# Fitting a helical minibinder to NapD

An exposed β-sheet poses a mixed chemical problem. Nonpolar side chains, hydroxyl groups, backbone amides and charges lie close together, and a binder must make up for the water it displaces from each polar group. Here the sheet belongs to the chaperone NapD from Rhodospirillales, and the binder is a 90-residue miniprotein. All structures and outcomes below are computed, and only experiments could confirm them.

Target sequence: MGPEDIGELHIASLLVQRDPGQAGMVRDGLAGVPGAELQIEEGAKAIVTVEGASAGDIAEALTRIQLLPGVMSAVMVFHHQEAGEPDGGAERGVP

Starting binder: SSKSEEELFEELLEEIRKILPKDPELFKLFEKVVPIVFKKYKSGASIEKIEKIAKTLVRVVFKLNGEDEEDEELINRVFSLFERFLEELQ

Predicted complex (target, then binder):
């Protein structure tokens, strides 16, 4: 990921559900997911942000998080933006 | 020294409190969100990245508090507060 980035900047929030007794294990697993950062923990829920260079990076992170030991479920809250079109690989002029 | 980053942080929280409904649990969530955004600023992230982080956190906070589409007006007002205060930090 470049400093000025020729690619795209993607950031998403995930709502993660996990047993509170597994919070430490999930936290350790999240540290191994590139671009993921645990932001808020509240009971059985946690808010995690994920950043990446493409929508594909976000999707991979979500899948990895869903598969982490201790995670019961993870769903994405994704902010849709026009500048966030898939991979910027679209040729100009696609609305 | 005067108008420190901490003072701007406190002002942002106060402005948010003024426009939120009287909901202490919602405000508690913003007491967590604002420091996260400020930490990203202090780490040198671009304003664009900080704004994206703030917006996605604001939206999920409203969803977590049980608010969905009916709070779009409020969400946009909170977005505007973050934009204003980020401009003041520059």
């Amino acid at each position: 990921m470049g400093p000025e980035d020729i690619g795209e900047l993607h950031i998403a929030s995930l709502l993660v559900q996990r047993d509170p007794g597994q919070a430490g294990m999930v936290r350790d697993g999240l540290a191994g997911v590139p671009g993921a950062e645990l932001q808020i923990e509240e009971g059985a829920k946690a808010i995690v942000t994920v950043e990446g260079a493409s929508a594909g990076d976000i999707a991979e992170a979500l899948t990895r998080i869903q598969l982490l030991p201790g995670v019961m479920s993870a769903v994405m809250v994704f902010h849709h933006q026009e500048a966030g079109e898939p991979d910027g690989g679209a040729e100009r002029g696609v609305p | 020294s005067s108008k420190s980053e901490e003072e701007l942080f406190e002002e942002l929280l106060e402005e948010i409190r003024k426009i939120l409904p009287k909901d202490p649990e919602l405000f508690k969530l913003f007491e967590k969100v604002v420091p996260i955004v400020f930490k990203k600023y202090k780490s040198g992230a671009s304003i664009e990245k900080i704004e994206k982080i703030a917006k996605t956190l604001v939206r999920v906070v409203f969803k977590l508090n049980g608010e969905d589409e009916e709070d779009e007006e409020l969400i946009n007002r909170v977005f505007s507060l973050f934009e204003r205060f980020l401009e003041e930090l520059q």

The binder meets the target through helices 2 and 3. Each step makes one or two substitutions in the running best, which at first is the starting design.

## Helix 3 along the target's strands

Step 1. Binder Thr56 rests on target Ser13 and hydrogen-bonds to its backbone and side chain. What does Thr56Tyr do to predicted affinity?

Result: It lowers it, and threonine stays. The variant cannot be placed reliably on the target, so its contacts are unknown. An aromatic ring may be too large for a position so close to the sheet.

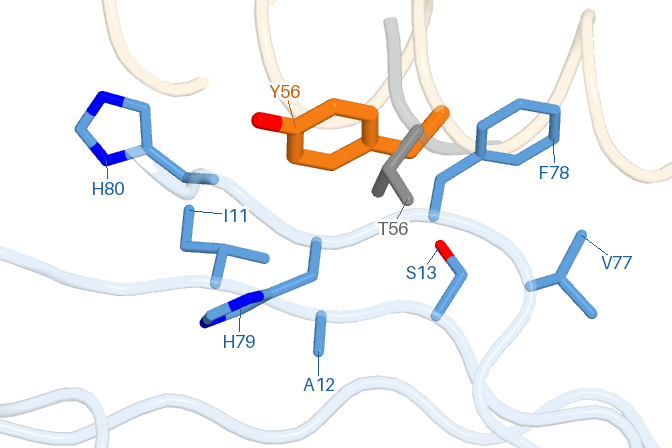
Thr56Tyr near target Ile11, Ser13, Phe78 and His80, with the old side chain in gray, the new one in orange and target residues in blue. Each close-up shows one of several predicted models, with close polar atoms joined by dashes; the discussion ignores those that don't recur across predictions.

Step 2. Binder Lys52 lies against target Leu9 and Ile11 and hydrogen-bonds to the Leu9 backbone. For predicted binding, is Lys52Ala an improvement or a regression?

Result: An improvement, and it becomes the running best. Ala52 touches target His80, while binder Thr56 loses its side-chain hydrogen bonds to target Ser13. A small, helix-favoring residue may let helix 3 settle into a fit worth more than the lost bonds.

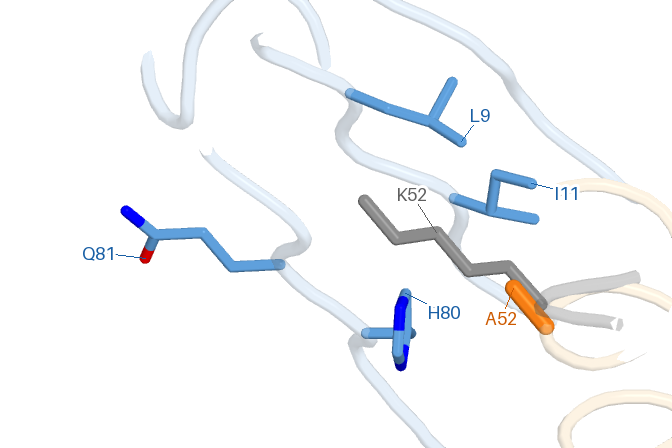
Lys52Ala beside target Leu9, Ile11 and His80.

Step 3. Binder Glu48 sits near the like charge of target Glu82. What is the expected consequence of Glu48Phe for target engagement?

Result: Probably little or no change, so the substitution is not kept. Phe48 contacts target Leu9 and Glu82. Exchanging the acid for a ring apparently gains little, perhaps because water already screens the repulsion at this edge.

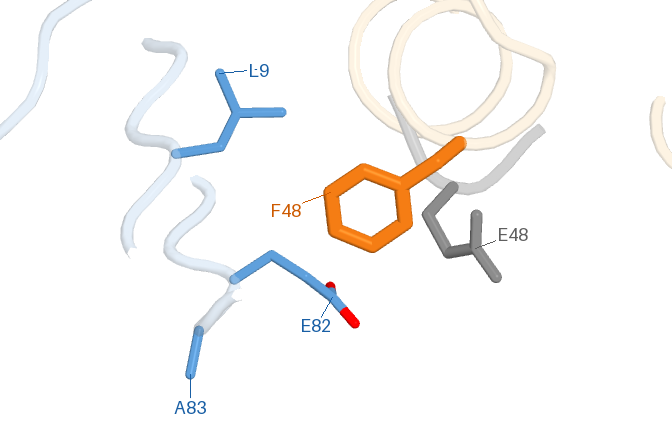
Glu48Phe with target Leu9, Glu82 and Ala83.

Step 4. Binder Glu48 still neighbors target Glu82, and binder Val61 only grazes target Ile47. Do Glu48Ser and Val61Trp together strengthen or weaken the modelled complex?

Result: They weaken it and are dropped. Ser48 hydrogen-bonds to target Glu82, but Trp61 finds no lasting partner. Binder Thr56, Leu57 and Val60 lose their packing against target Ile11, Thr49 and Ser13, respectively. The bulky tryptophan may shift the helix, although the pair cannot be separated.

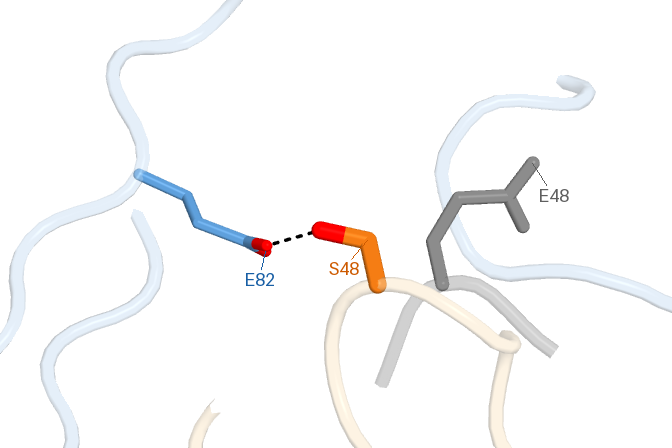
Glu48Ser near target Glu82, with the old binder superimposed on the new pose.

Step 5. Binder Ala52 touches target His80. What does Ala52Asn do to predicted affinity?

Result: It lowers it sharply, and alanine stays. No dependable bound arrangement emerges. Asparagine favors helices less than alanine does, and its amide may be costly to bury in a tight space.

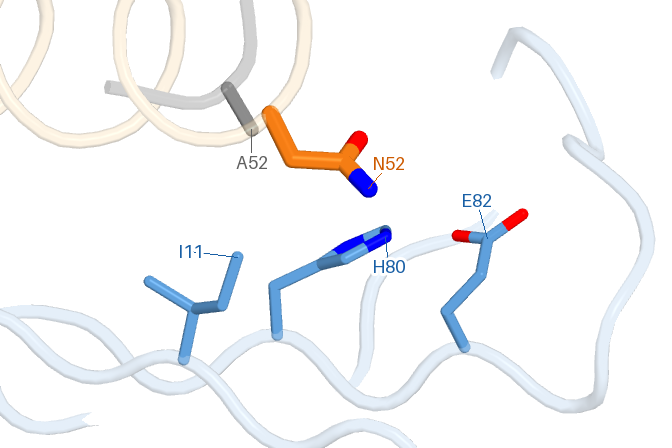
Ala52Asn among target Ile11, His80 and Glu82.

## Helix 2 and the adjoining face of helix 3

Step 6. Binder Ile36, on helix 2, lies against target Gln39 and Ile40. For predicted binding, is Ile36Leu an improvement or a regression over the running best?

Result: A regression, so isoleucine stays. Leu36 reaches the same target residues, and the contacts do not explain the difference. These isomers branch at different carbons, which may alter how snugly they fit.

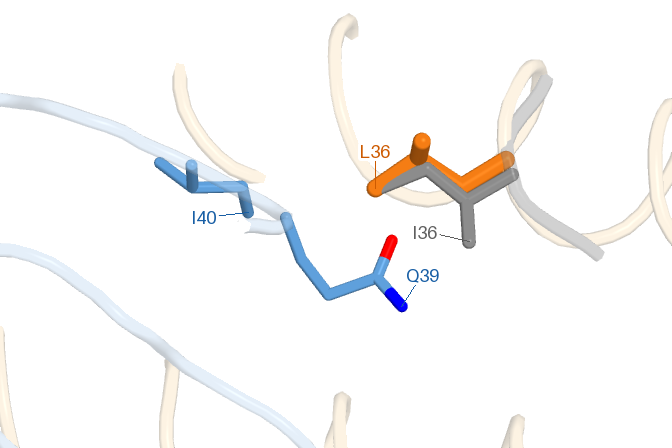
Ile36Leu beside target Gln39 and Ile40.

Step 7. Binder Leu57, on helix 3, covers target Gln39 and Thr49. What consequence would you predict for target engagement from Leu57Glu?

Result: Probably much weaker engagement, and leucine is retained. The variant has no trustworthy placement. Although both target residues are polar, they also offer carbon surfaces for packing. A carboxylate here would probably shed water without gaining a positive partner.

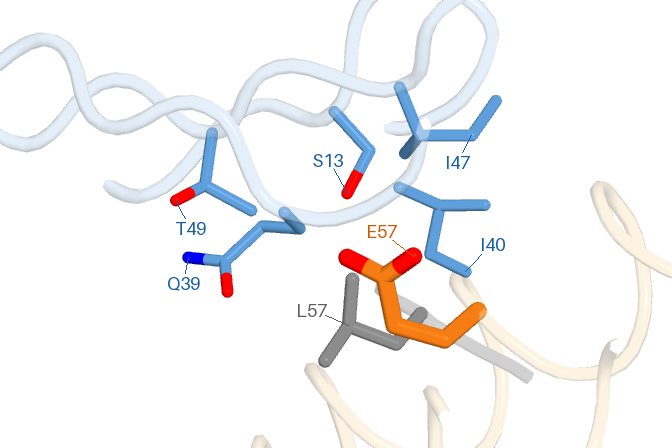
Leu57Glu near target Gln39, Ile47 and Thr49.

Step 8. On helix 3, binder Lys49 touches target Leu9 and forms a salt bridge with target Glu51, while binder Ala52 meets target His80. Do Lys49Asn and Ala52Leu strengthen or weaken the modelled complex?

Result: They weaken it, and neither is kept. Asn49 still touches target Leu9 but lacks the salt bridge. Leu52 reaches target Ile11, His80 and Glu82, while binder Thr56 loses its packing with target Ile11 and the hydrogen bond from its own backbone to target Ser13. Lost charge pairing, crowding or both could be responsible.

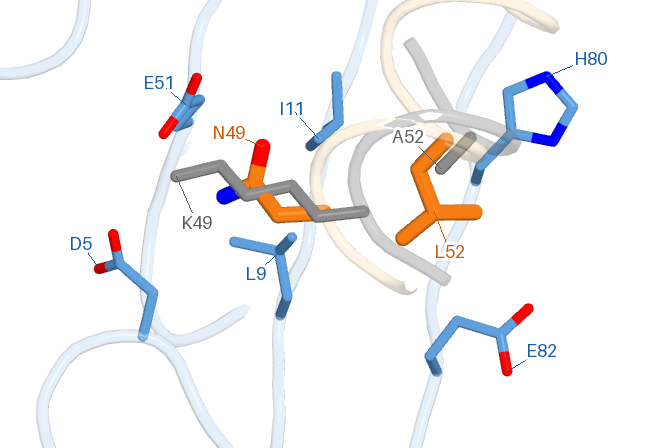
Lys49Asn and Ala52Leu with target Leu9, Ile11, Glu51, His80 and Glu82.

Step 9. Back on helix 2, binder Ile36 contacts target Gln39 and Ile40. What does Ile36Trp do to computed affinity?

Result: It lowers it greatly, leaving the running best unchanged. The binding geometry becomes uncertain. Taken with the leucine variant, this suggests a spot suited to isoleucine's shape, with too little room for an indole ring.

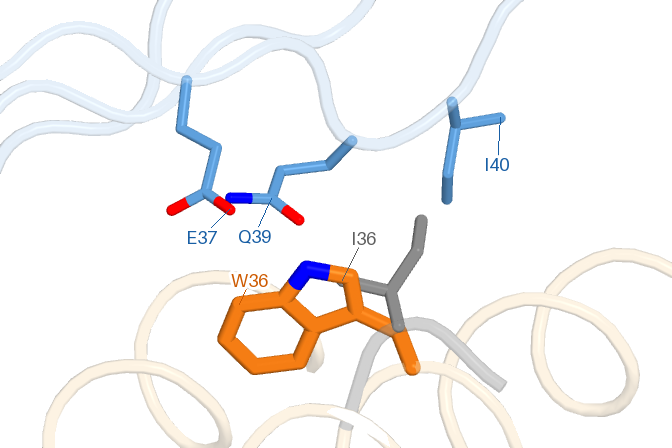
Ile36Trp near target Glu37, Gln39 and Ile40.

Step 10. On helix 3, binder Ile53 rests on target Ile11, and binder Lys63 on target Val77. For predicted binding, is Ile53Arg with Lys63Arg an improvement or a regression?

Result: A large regression, and both are discarded. Arg53 forms salt bridges with target Glu37 and Glu51 and hydrogen-bonds to target Thr49, while Arg63 stays on target Val77. However, binder Lys40 loses its bridge to target Glu37, and binder Leu57 leaves target Thr49. Arg53 may be taking its neighbors' partners while paying to bury a charge, though its effect is not isolated.

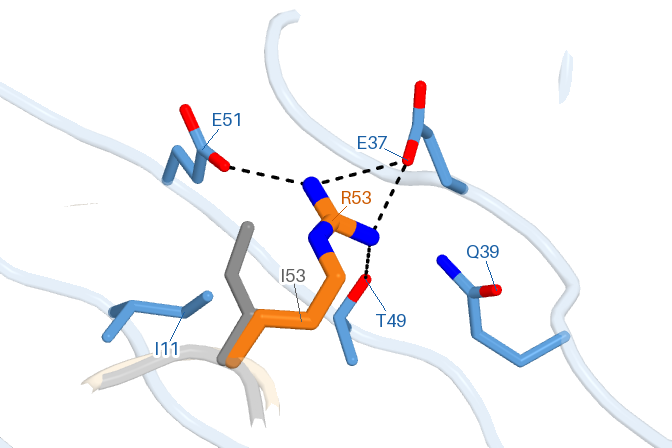
Ile53Arg among target Ile11, Glu37, Thr49 and Glu51.

## Around target His80, Phe78 and Ile40

Step 11. The methyl group of binder Ala52 sits by target His80. What is the expected consequence of Ala52Tyr for target engagement?

Result: Probably weaker engagement, so alanine remains. Tyr52 spreads over target Leu9, Ile11, His80 and Glu82, but binder Thr56 parts from target Ile11 and binder Leu64 from target Lys45. Lysine, asparagine and tyrosine all trail alanine here, suggesting that extra bulk disturbs the seating of the helix.

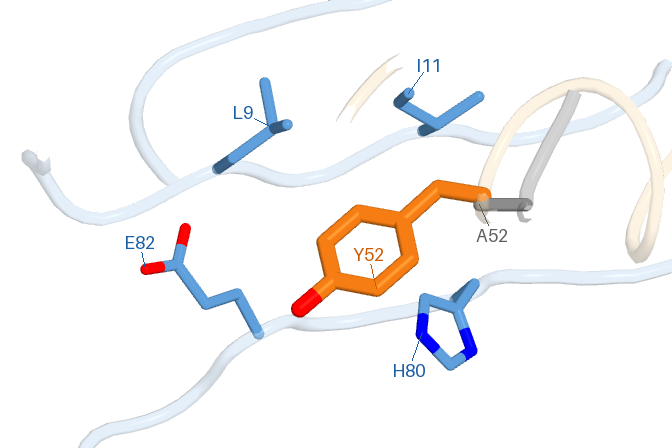
Ala52Tyr with target Leu9, Ile11, His80 and Glu82.

Step 12. Binder Arg59, on helix 3, lies against target Phe78. Does Arg59Lys strengthen or weaken the modelled complex?

Result: It does neither to any clear degree, and arginine stays. Lys59 touches the same ring. Both residues offer a long chain with a positive tip, and they seem to serve about equally well.

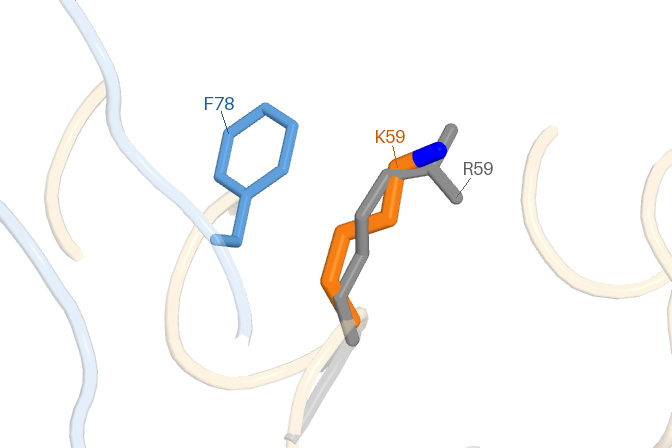
Arg59Lys beside target Phe78.

Step 13. Binder Lys39, on helix 2, has no consistent contact with the target, while binder Leu57 meets target Gln39 and Thr49. What do Lys39Ile and Leu57Met do to predicted affinity?

Result: They lower it and are not kept. Ile39 also lacks a steady partner. Met57 keeps target Gln39 but exchanges target Thr49 for Ile40, and the backbone of binder Thr56 loses its hydrogen bond to target Ser13. Altered packing at position 57 is a plausible cause, but an indirect effect of Ile39 is possible too.

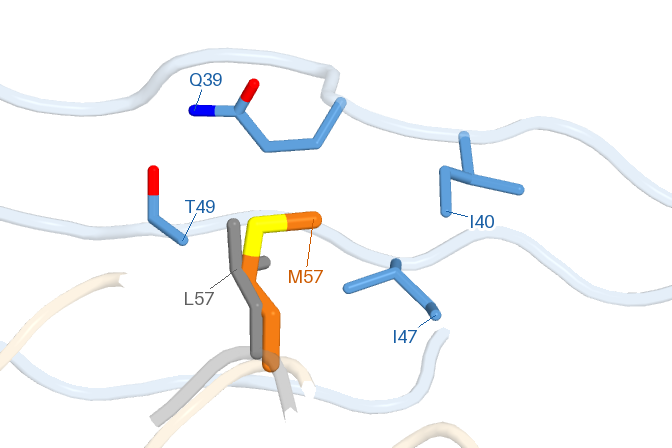
Leu57Met among target Gln39, Ile40, Ile47 and Thr49.

Step 14. In the running best, binder Thr56 touches target Ile11 and Phe78, and its backbone hydrogen-bonds to target Ser13. For predicted binding, is Thr56Asn an improvement or a regression?

Result: A large regression, so the running best stands. The complex is too uncertain for contacts to be assigned. Asparagine lacks threonine's methyl group and adds a polar amide, probably a poor match for these nonpolar neighbors.

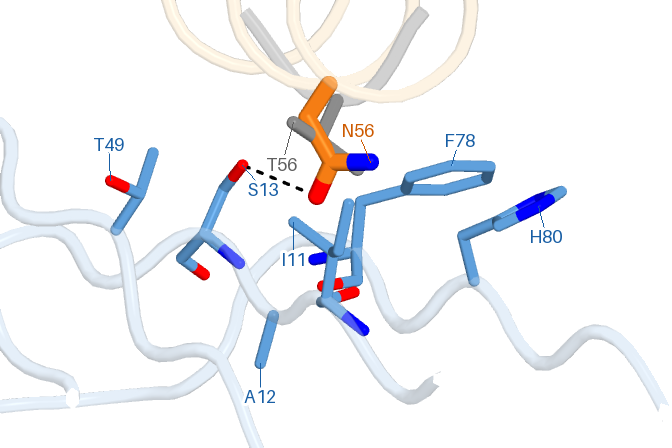
Thr56Asn near target Ile11, Ser13 and Phe78.

Step 15. Binder Lys32, on helix 2, lies across target Ile40 and forms a salt bridge with target Glu42. What would you predict for target engagement after Lys32Asn?

Result: Probably weaker engagement, and lysine is retained. Asn32 still touches target Ile40, but the shorter, neutral side chain cannot form the salt bridge. That loss is the likely cost.

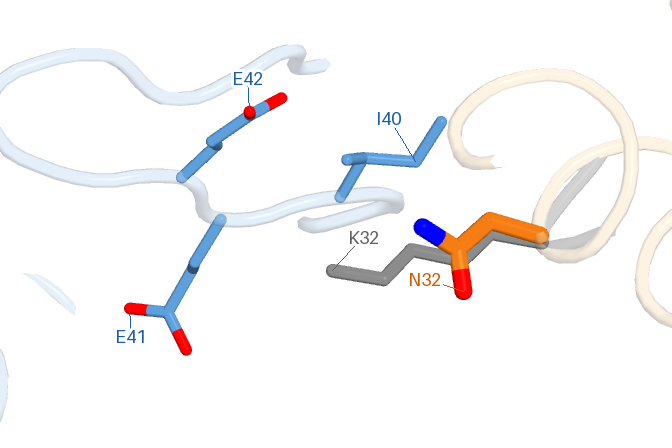
Lys32Asn beside target Ile40, Glu41 and Glu42.

## The middle of the sheet and its acidic rim

Step 16. Binder Thr56 sits against target Ile11 and Phe78, with its backbone bonded to target Ser13. Does Thr56Val strengthen or weaken the modelled complex?

Result: It strengthens it greatly, giving a new running best. Val56 preserves those interactions and also packs against target Ser13. Valine has nearly the shape of threonine, with a methyl in place of the hydroxyl. That hydroxyl lost its bonds to the target in step 2, so the substitution probably spares the cost of burying an unpaired polar group.

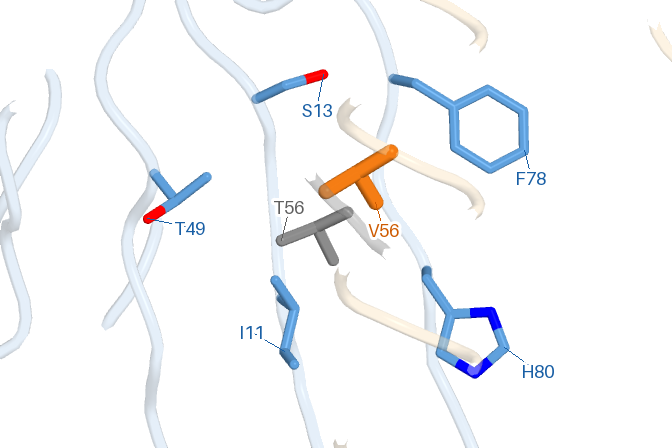
Thr56Val among target Ile11, Ser13, Thr49 and Phe78.

Step 17. Binder Lys40, on helix 2, forms a salt bridge with target Glu37, and binder Ile53 touches target Ile11. What do Lys40Ala and Ile53Met do to predicted affinity?

Result: They leave it about unchanged and are not carried forward. Ala40 makes no lasting target contact, while Met53 stays on target Ile11. Binder Glu48 gains contact with target Glu82, and binder Leu57 loses target Thr49. The salt bridge may be dispensable, or the two substitutions may offset each other.

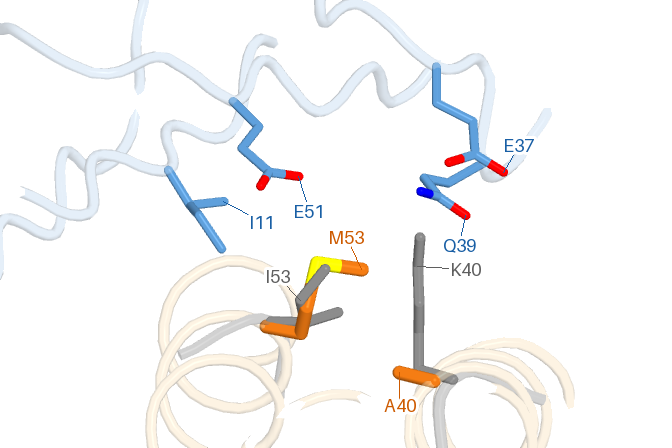
Ile53Met and Lys40Ala with target Ile11, Glu37, Gln39 and Glu51.

Step 18. On helix 3, binder Glu48 now lies near another acid, target Glu91, while binder Val60 contacts target Ser13, Ile47 and Val77. For predicted binding, is Glu48Lys with Val60Ala an improvement or a regression?

Result: An improvement, and both join the running best. Lys48 lies against target Glu82 and forms salt bridges with it and target Glu85. Ala60 touches only target Ile47. Binder Leu29 and Leu64 gain contact with target Glu42, while binder Ala52 loses contact with target Ile11. Charge reversal plausibly suits the acidic rim, and alanine may let the helix settle, but neither substitution can be credited alone.

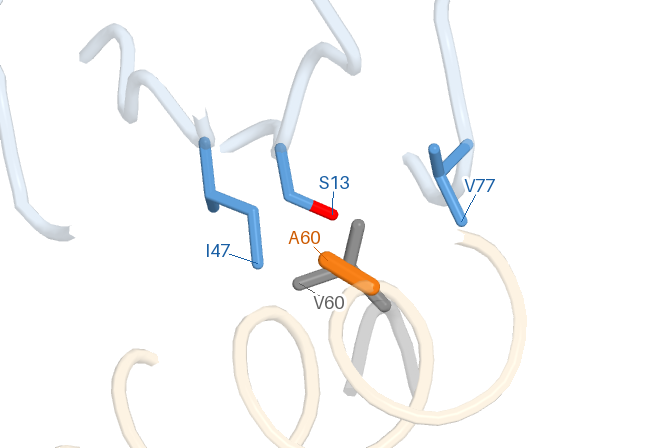
Val60Ala near target Ser13, Ile47 and Val77.

Step 19. Binder Val56 now rests on target Ile11, Ala12 and Ser13, with its backbone hydrogen-bonded to that serine. What is the expected consequence of Val56Glu for target engagement?

Result: Probably much weaker engagement, so valine stays. Glu56 touches the same residues plus target Phe78, and it hydrogen-bonds to the target's Ser13 side chain and its Ser13 and His80 backbone. Binder Lys55 loses target Phe78, and binder Leu57 loses target Thr49. The new bonds probably cannot repay the cost of removing a carboxylate from water.

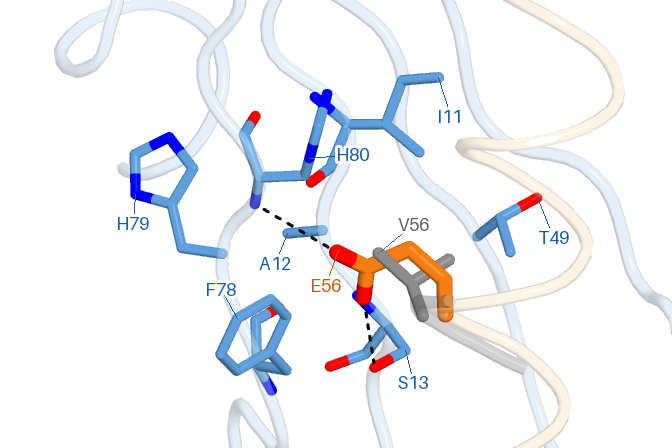
Val56Glu among target Ile11, Ala12, Ser13, Phe78 and His80.

## The whole interface

The overall best is the design from step 18, carrying Glu48Lys, Lys52Ala, Thr56Val and Val60Ala. Its predicted binding is far better than that of the starting design, and its interface is modelled with confidence.

Final binder: SSKSEEELFEELLEEIRKILPKDPELFKLFEKVVPIVFKKYKSGASIKKIEAIAKVLVRAVFKLNGEDEEDEELINRVFSLFERFLEELQ

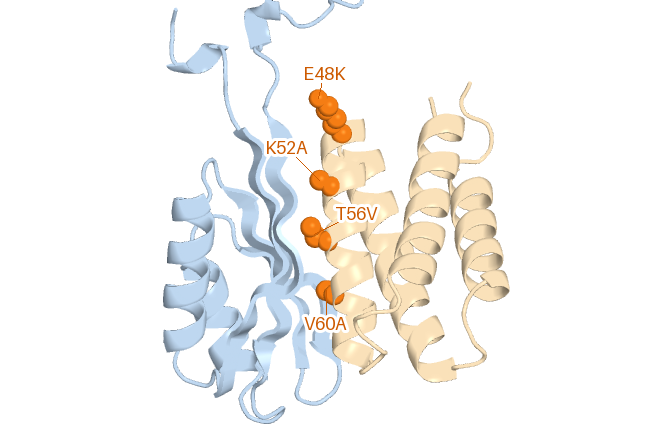
The final complex, with the target in pale blue, the binder in pale orange and the side chains that differ from the start as orange spheres.

## What NapD wants from a binder

The predictions favor a compact, nonpolar face on helix 3. The clearest evidence is for binder Ala52 against target His80 and binder Val56 over target Ile11, Ala12 and Ser13. They also favor keeping binder Leu57 on target Gln39 and Thr49 and, on helix 2, binder Ile36 on target Gln39 and Ile40, where even leucine does worse.

Around this core, the predictions favor positive charges facing the target's acids. Binder Lys32, paired with target Glu42, is supported by a single substitution. Binder Lys48, paired with target Glu82 and Glu85, is supported only jointly with Ala60, and the case for keeping binder Lys49 and Ile53 also rests on paired substitutions. Binder position 59 accepts arginine or lysine against target Phe78.

The predictions disfavor large rings at binder positions 36, 52 and 56, asparagine at 52 or 56, and glutamate at 56 or 57. Several variants gain local contacts yet fare worse as contacts elsewhere fall away. On this sheet, predicted binding is best served by side chains that fit without displacing their neighbors, with complementary charges kept at the rim.